The binding site on this mRNA interferase sets a mixed chemical problem. Its strands expose leucine and isoleucine side chains beside charged groups and backbone atoms, so a binder must cover greasy surface without leaving polar groups buried and unpartnered.

Target sequence: MKINQYDIWLADLNPSRGTEPGKTRPVVIVQTDLLNETHLSTLICPITTNVQAEIELLRVHLKKNQLDKLSDVLVDQIRAIDNKRLISRLGQLTKEQQAKLRNNLRIVLDI

Starting antibody Fv: VH: QLQLQESGPGLVKPSETLTLTCTVSGGSVSTSPTRWVWIRQPPGKGLEWIGHILSDGVTDYNPSLKSRVTVSVDTSKNQFSLKLNSVAATDTALYYCARLRYKEDWLAYEIWGQGTLVTVSS VL: QSALTQPASVSGSPGQSITISCTGTSSDVRHINYVSWYQQHPGKAPELMIYKVSKRASGVSDRFSGSKSGNTASLTISGLQAEDEADYYCSSFTGKDIYVFGGGTKLTVL

Folding the sequences together gives this model.
């Protein structure tokens, strides 16, 4: 299984503690490729169909028809998951979206 | 609506290379997120996944066939293709192309070609 | 070599209900949680009937239903009709982006 930074994967996100995301949903791989070859876990940002067009720092907006429904990347919900939770590769962020995500993560993490 | 049609030789000699092409009409081979897939069915037997290619060029293959198989996309012709090297009688089968599409949080084969019979015989 | 096991055949009379099973061969329950079902009439390509265990594809009769219990997914056909006579395949991912089909089940309508 080859996992690359900024790929979009379908993942089994479990658990939920009264809130999301405990379902199967798309995620963005945010972990550096320096780790992805050998590490047994990966850092991801979940993707949601609950889009909020006015939110720019905590969201990266995907394009219409990039997934089956209009979607946002949840920048502030970055988390680690076991690689066994990754089901299937769906695609990759555009270069513009990758740059936006990098910038938003830097700000949100204060680095 | 989107349709898939297989084309290629019906007869191939042992040790030669089988090449099949799937023509996509009513849609684009570049549509994302989509997997363009080859599946085969030996006479009287079940379905076997051969491999697939995503619209961005990433491929995966059945481990039992991986050393002999290549799947590729030609965007200018709106086609994707199967190449199977060093064929034997056991490669005689009905070959299907199919689209595996992400829909409602899952991937499923919603569109299949009609299939093309390939016989490996001297 | 399939990670999904189906009976080779099942039969039923018109009007009855029948069930076709699909059992995972490992402790990886996730394979069975995301099963799809395909119907194949002789000489024709397979057609998607059920995906994600229990969701019917567009245009599929509500006589077809899917369910799961433990490591076994099931396709149930109620009100059996002659045109339901076909081969039925389950399918899923193995968790490393490798796709598999079950061995197939021939349904005979008596």

All structures and binding outcomes here come from computation, not measurement. Binder residues carry H: or L: for the heavy or light chain, and target residues have no prefix. Numbering is sequential along each chain. Each variant is compared with the template, the best design so far.

## Variant 1

How does predicted affinity respond to H:Pro33→Lys + H:Asp56→Asn + H:Tyr102→Asn?

It falls sharply. In the template, H:Pro33 rests against Leu67 and Leu90, H:Asp56 forms a salt bridge with Arg89, and H:Tyr102 covers Leu10, Pro26, Asp68 and Leu90. The variant cannot be placed reliably, but losing both nonpolar cover and a charge pair is a plausible cause.

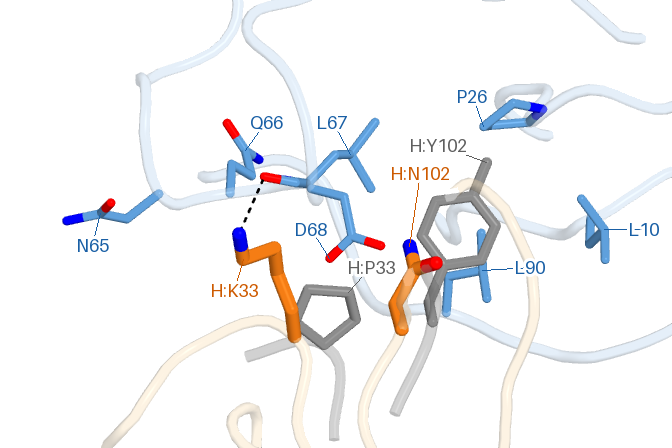
H:Pro33→Lys + H:Tyr102→Asn near Leu10, Leu67 and Leu90, with old side chains gray, new ones orange and target residues blue. Here and below, any dashes link polar atoms that lie close in one sampled model; the text follows the consensus of the predictions, so the two can differ.

## Variant 2

Does H:Tyr102→Arg + L:Asp97→Asn push predicted affinity up or down?

Far down, with no dependable pose. Arginine brings charge to the largely nonpolar patch under the tyrosine, while asparagine may alter the hydrogen bond from L:Asp97 to Ser88. Either could be responsible.

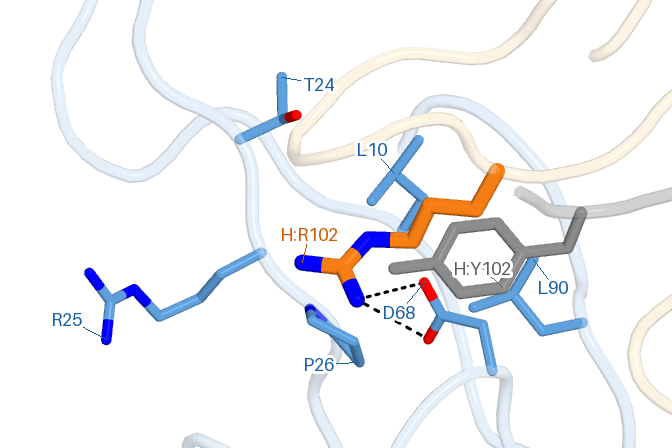
H:Tyr102→Arg beside Leu10, Pro26, Asp68 and Leu90.

## Variant 3

Is H:Asp56→Trp + L:Tyr34→Phe worth making?

Probably not; binding is predicted to fall. The new geometry is uncertain, but tryptophan cannot keep the salt bridge to Arg89, and phenylalanine lacks the hydroxyl that bonds to Thr24.

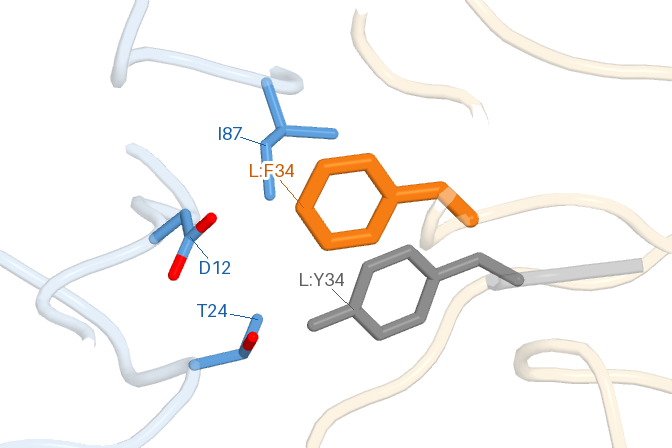
L:Tyr34→Phe near Asp12, Thr24 and Ile87.

## Variant 4

Should L:Lys96→Pro be considered a gain-of-binding variant?

Yes, it gains predicted binding and becomes the template. The CDR-L3 lysine touches only Met1, whereas proline also meets Trp9 and Leu86. Neighboring L:Asp97 adds hydrogen bonds to the backbone of Ile87 and Arg89, suggesting that the rigid ring shapes the loop to fit this strand. That apparently outweighs the costs: H:Tyr102 leaves Pro26, and L:Arg30 loses its bond to Lys84 and approaches the like-charged Arg85.

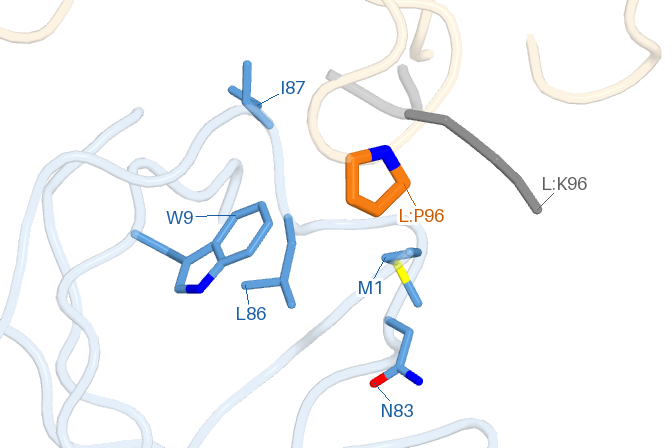
L:Lys96→Pro beside Met1, Trp9 and Leu86.

## Variant 5

Does H:Leu54→Glu + L:Asp97→Met make the binder less effective?

Yes, much less, by prediction. Glutamate turns a glancing contact into a salt bridge with Arg89. Methionine touches more surface and keeps the backbone bond to Ile87, but loses aspartate's hydrogen bonds to Ser88 and the Arg89 backbone. Those bonds may be worth more than the added contacts.

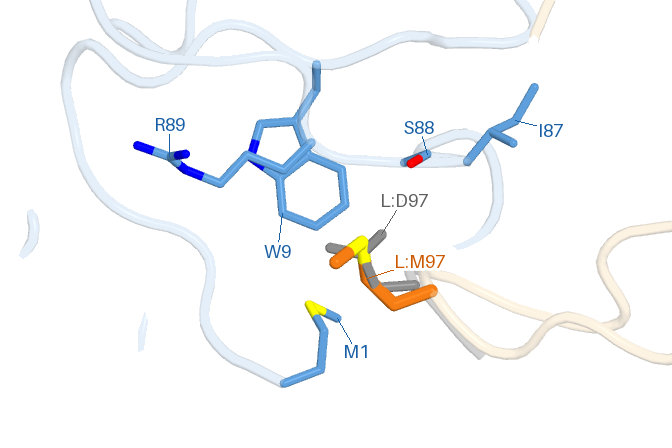
L:Asp97→Met near Trp9, Ser88 and Arg89.

## Variant 6

Does L:Asp28→Pro + L:Asp97→Leu bind more tightly than the template?

No; predicted binding is far weaker, and no reliable pose emerges. L:Asp28 only grazes Lys84, though proline could distort CDR-L1. Leucine, like methionine, cannot supply the side-chain hydrogen bonds of L:Asp97.

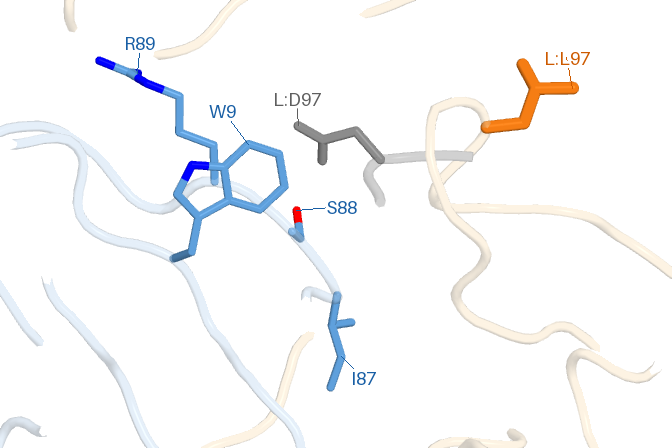
L:Asp97→Leu laid onto the template's pose, near Trp9, Ser88 and Arg89.

## Variant 7

What happens to predicted affinity with H:Arg35→His + L:Phe93→Leu?

It rises greatly, and both changes enter the template. Histidine keeps arginine's hydrogen bonds to Ser88 and the Arg89 backbone, while leucine stays on Ile87 but leaves Ser88. The contacts do not explain the gain. Perhaps a compact, mostly neutral side chain sits more comfortably near the positive Arg89.

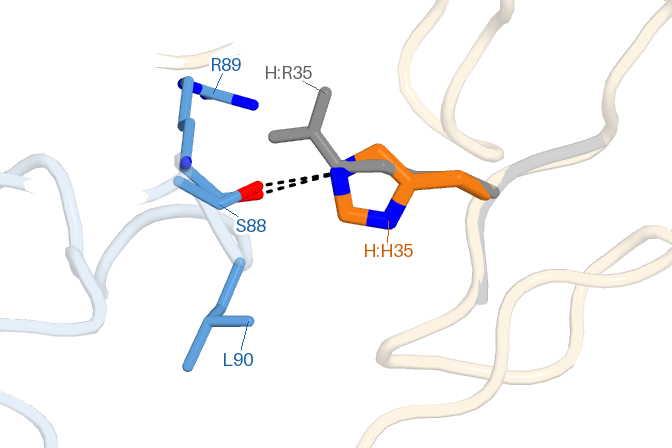
H:Arg35→His beside Ser88, Arg89 and Leu90.

## Variant 8

Which way does H:Leu107→Arg move predicted affinity?

Down. Arginine retains the CDR-H3 contact with Leu10 and adds a hydrogen bond to Ser88, but H:His35 loses its own bond to Ser88 and H:Glu104 its backbone bond to Asp68. The exchange probably fails to repay the cost of placing charge against a leucine.

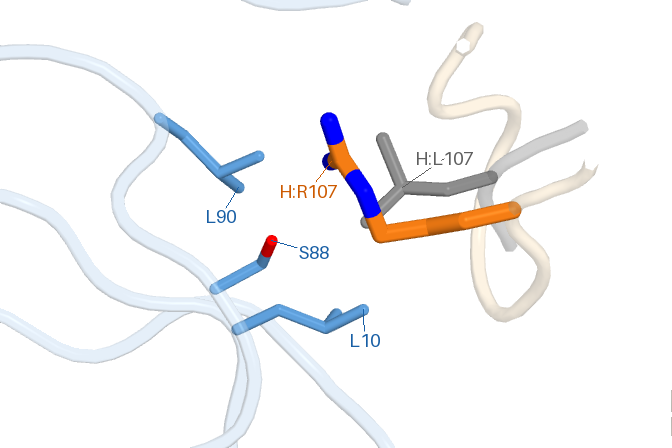
H:Leu107→Arg near Leu10, Ser88 and Leu90.

## Variant 9

Would H:Leu54→Tyr + H:Val58→Tyr be worthwhile?

Probably not; weaker binding is expected. The original CDR-H2 residues lie against Leu90 and Arg89, respectively. The tyrosines keep these contacts and bond to the target backbone, H:Tyr54 at Arg89 and Leu90, H:Tyr58 at Lys2. H:Leu107 loses Leu10, hinting that the extra bulk disturbs the fit, but the cause is unclear.

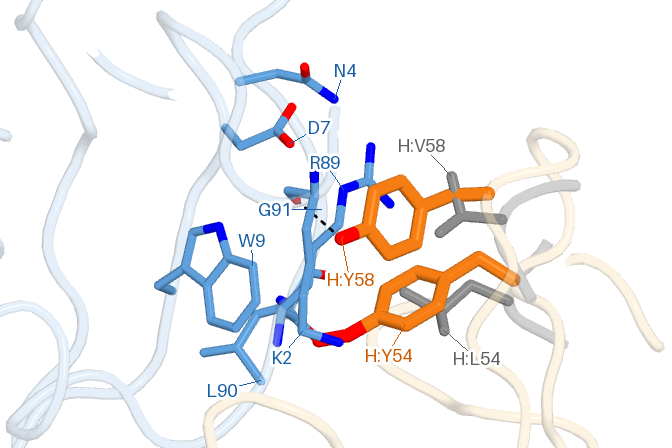
H:Leu54→Tyr + H:Val58→Tyr near Lys2, Arg89 and Leu90.

## Variant 10

Does H:Tyr102→Ile + L:Tyr99→Thr count as a gain in binding?

No, the predicted loss is large. Isoleucine reaches Leu90 but not Leu10 or Asp68, and threonine loses the hydrogen bond from L:Tyr99 to Ser88. Both replacements seem too short, and a new salt bridge between H:Lys103 and Asp68 does not compensate.

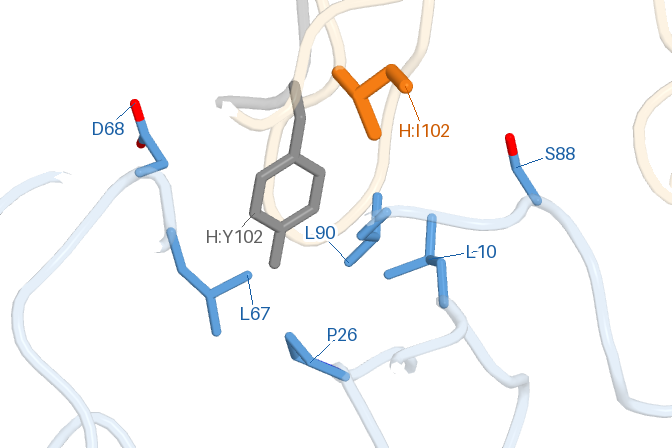
H:Tyr102→Ile near Leu10, Asp68 and Leu90.

## Variant 11

Does H:Ser32→Asn + H:Pro33→Trp impair binding?

Yes, modelled binding weakens. Asparagine turns serine's faint contact with Asn65 into a bond to its backbone. Tryptophan spreads over Gln66, Leu67 and Asp68 but gives up proline's contact with Leu90, and H:His35 loses Ser88. The large ring may hold CDR-H1 away from the strand.

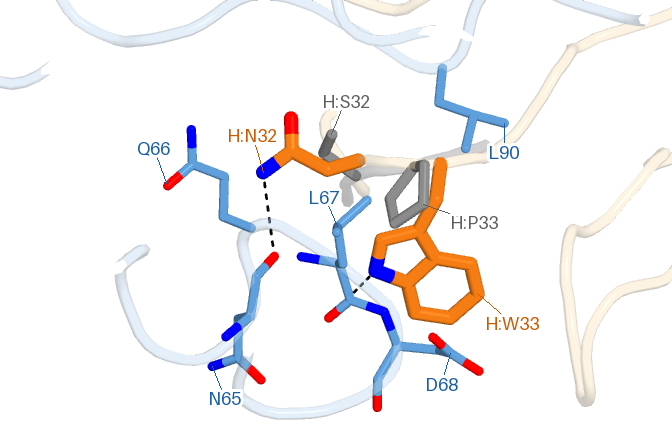
H:Ser32→Asn + H:Pro33→Trp beside Asn65, Gln66, Leu67 and Leu90.

## Variant 12

Is binding tighter with L:Gly95→Arg?

No, predicted binding is essentially unchanged, and the template stays. Glycine only brushes Ile87, and arginine finds no lasting partner, probably remaining in solvent. H:His35 again loses its Ser88 bond, so that bond alone seems to matter little.

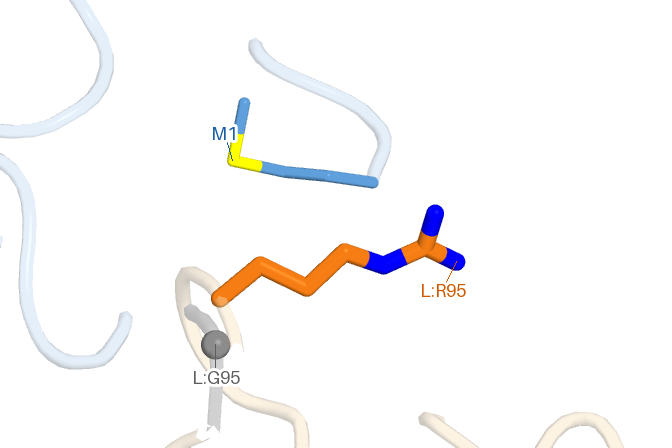
L:Gly95→Arg with the target's Met1.

## Variant 13

How does H:Pro33→Ala + H:Leu100→Ser + L:Leu93→Phe affect predicted affinity?

It rises, and all three changes enter the template. Alanine trades proline's packing on Leu67 and Leu90 for a backbone-to-backbone hydrogen bond with Leu90, plausibly through the amide hydrogen that proline lacks. H:Tyr102 adds Pro26 and Leu67 to its contacts. Neither residue at H:100 steadily touches the target, and both at L:93 meet Ile87. The new bond is an attractive explanation, but no change is isolated.

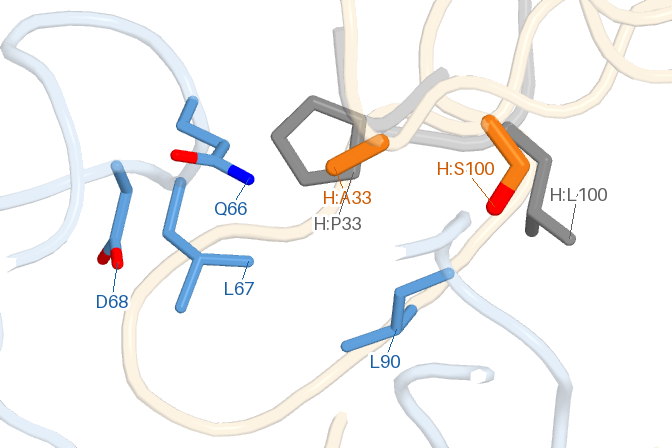
H:Pro33→Ala + H:Leu100→Ser with Gln66, Leu67 and Leu90.

## Variant 14

Is there anything to gain from H:Thr59→Ser + L:Tyr34→Phe + L:Phe93→Arg?

Not for binding; about the same affinity is expected, so the template stands. H:59 makes no stable target contact, and both light-chain positions still meet Ile87. The hydrogen bonds from L:Tyr34 to Asp12 and Thr24 appear dispensable, which points toward H:Asp56→Trp as the liability in variant 3.

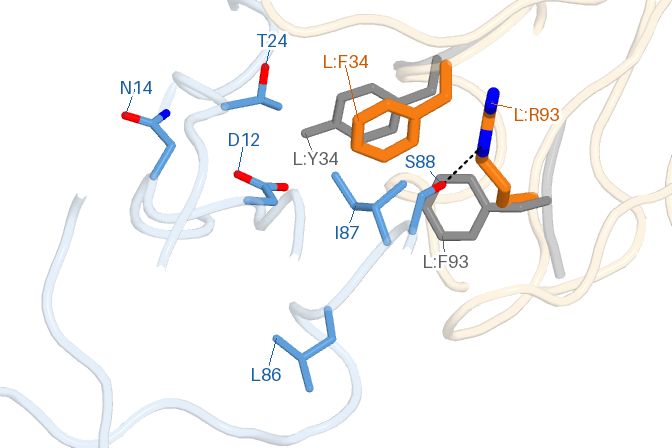
L:Tyr34→Phe + L:Phe93→Arg near Asp12, Thr24 and Ile87.

## Variant 15

Is H:Leu54→Tyr + H:Val58→Asp a gain-of-binding variant?

No, it loses much predicted binding. Tyrosine lies on Arg89 instead of Leu90, and aspartate, despite its complementary charge, scarcely reaches the Arg89 that valine rests against. H:Tyr102 also loses Leu10. Modest aliphatic side chains seem to fit here better.

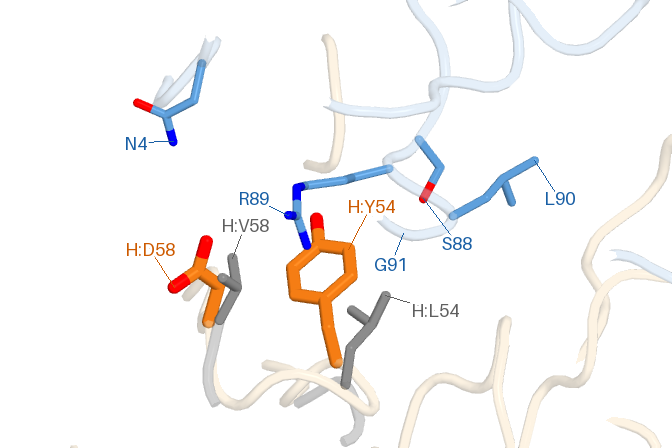
H:Leu54→Tyr + H:Val58→Asp near Arg89, Leu90 and Gly91.

## Variant 16

Is the binder less effective with H:Leu54→Phe + L:Tyr99→Thr?

Yes, predicted binding drops steeply. Phenylalanine keeps Leu90 and adds Gly91, and L:99 has no steady target contact before or after, so the contacts leave this unexplained. Crowding at H:54 or lost internal support from L:Tyr99 are possibilities.

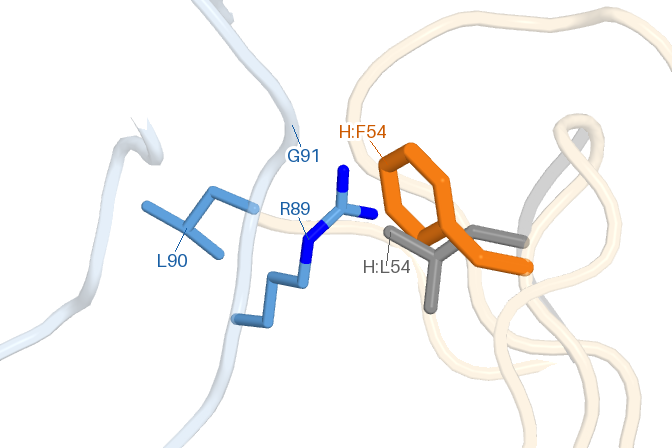
H:Leu54→Phe beside Arg89, Leu90 and Gly91.

## Variant 17

Does H:Tyr102→Asn + L:Tyr34→Asn + L:Phe93→Met hold the target more tightly than the template?

No; computed binding is far weaker. H:Asn102 retains only Leu90, leaving Leu10, Pro26, Leu67 and Asp68. Both light-chain replacements keep Ile87, though the L:Tyr34 hydrogen bonds disappear. Since variant 14 tolerates that loss, the missing H:Tyr102 ring is the likelier cause.

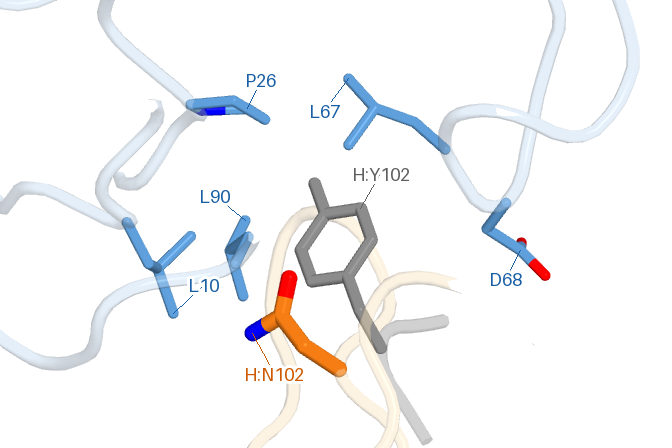
H:Tyr102→Asn near Leu10, Pro26, Leu67 and Leu90.

## The design and its target

Variant 13 is the best overall, with predicted binding far above the start. It carries H:Pro33→Ala + H:Arg35→His + H:Leu100→Ser + L:Lys96→Pro, with L:Phe93 restored.

Final sequence: VH: QLQLQESGPGLVKPSETLTLTCTVSGGSVSTSATHWVWIRQPPGKGLEWIGHILSDGVTDYNPSLKSRVTVSVDTSKNQFSLKLNSVAATDTALYYCARSRYKEDWLAYEIWGQGTLVTVSS VL: QSALTQPASVSGSPGQSITISCTGTSSDVRHINYVSWYQQHPGKAPELMIYKVSKRASGVSDRFSGSKSGNTASLTISGLQAEDEADYYCSSFTGPDIYVFGGGTKLTVL

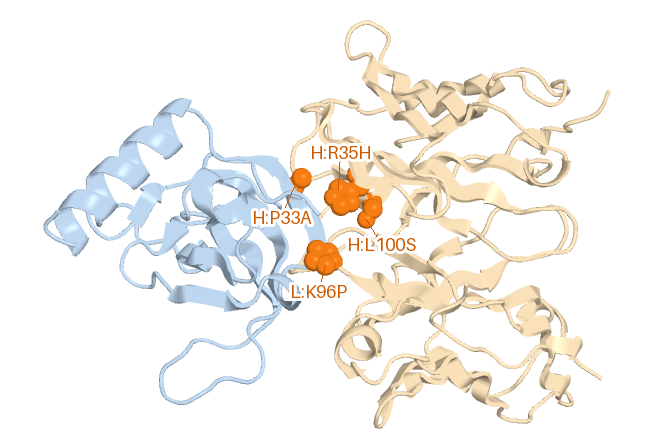
The final complex, with the target pale blue, the binder pale orange and side chains that differ from the start as orange spheres.

The predictions favor a binder that hydrogen-bonds along the strand from Ile87 to Leu90 and covers the nonpolar surface beside it. That means aspartate at L:97 for Ser88 and the strand backbone, proline at L:96 against Met1, Trp9 and Leu86, and tyrosine at H:102 across Leu10, Pro26, Leu67 and Leu90. Histidine at H:35, alanine at H:33, an acid at H:56 facing Arg89, and aliphatic residues at H:54, H:58 and H:107 complete the preferred set. Only the preferences at L:96 and H:107 rest on single changes.

L:93, L:95 and the L:Tyr34 hydroxyl appear more forgiving. The predictions disfavor variants that replace H:Tyr102 or L:Asp97, shorten L:Tyr99, put arginine at H:107, or add large rings at H:33, H:54 or H:58, even when those variants make new contacts.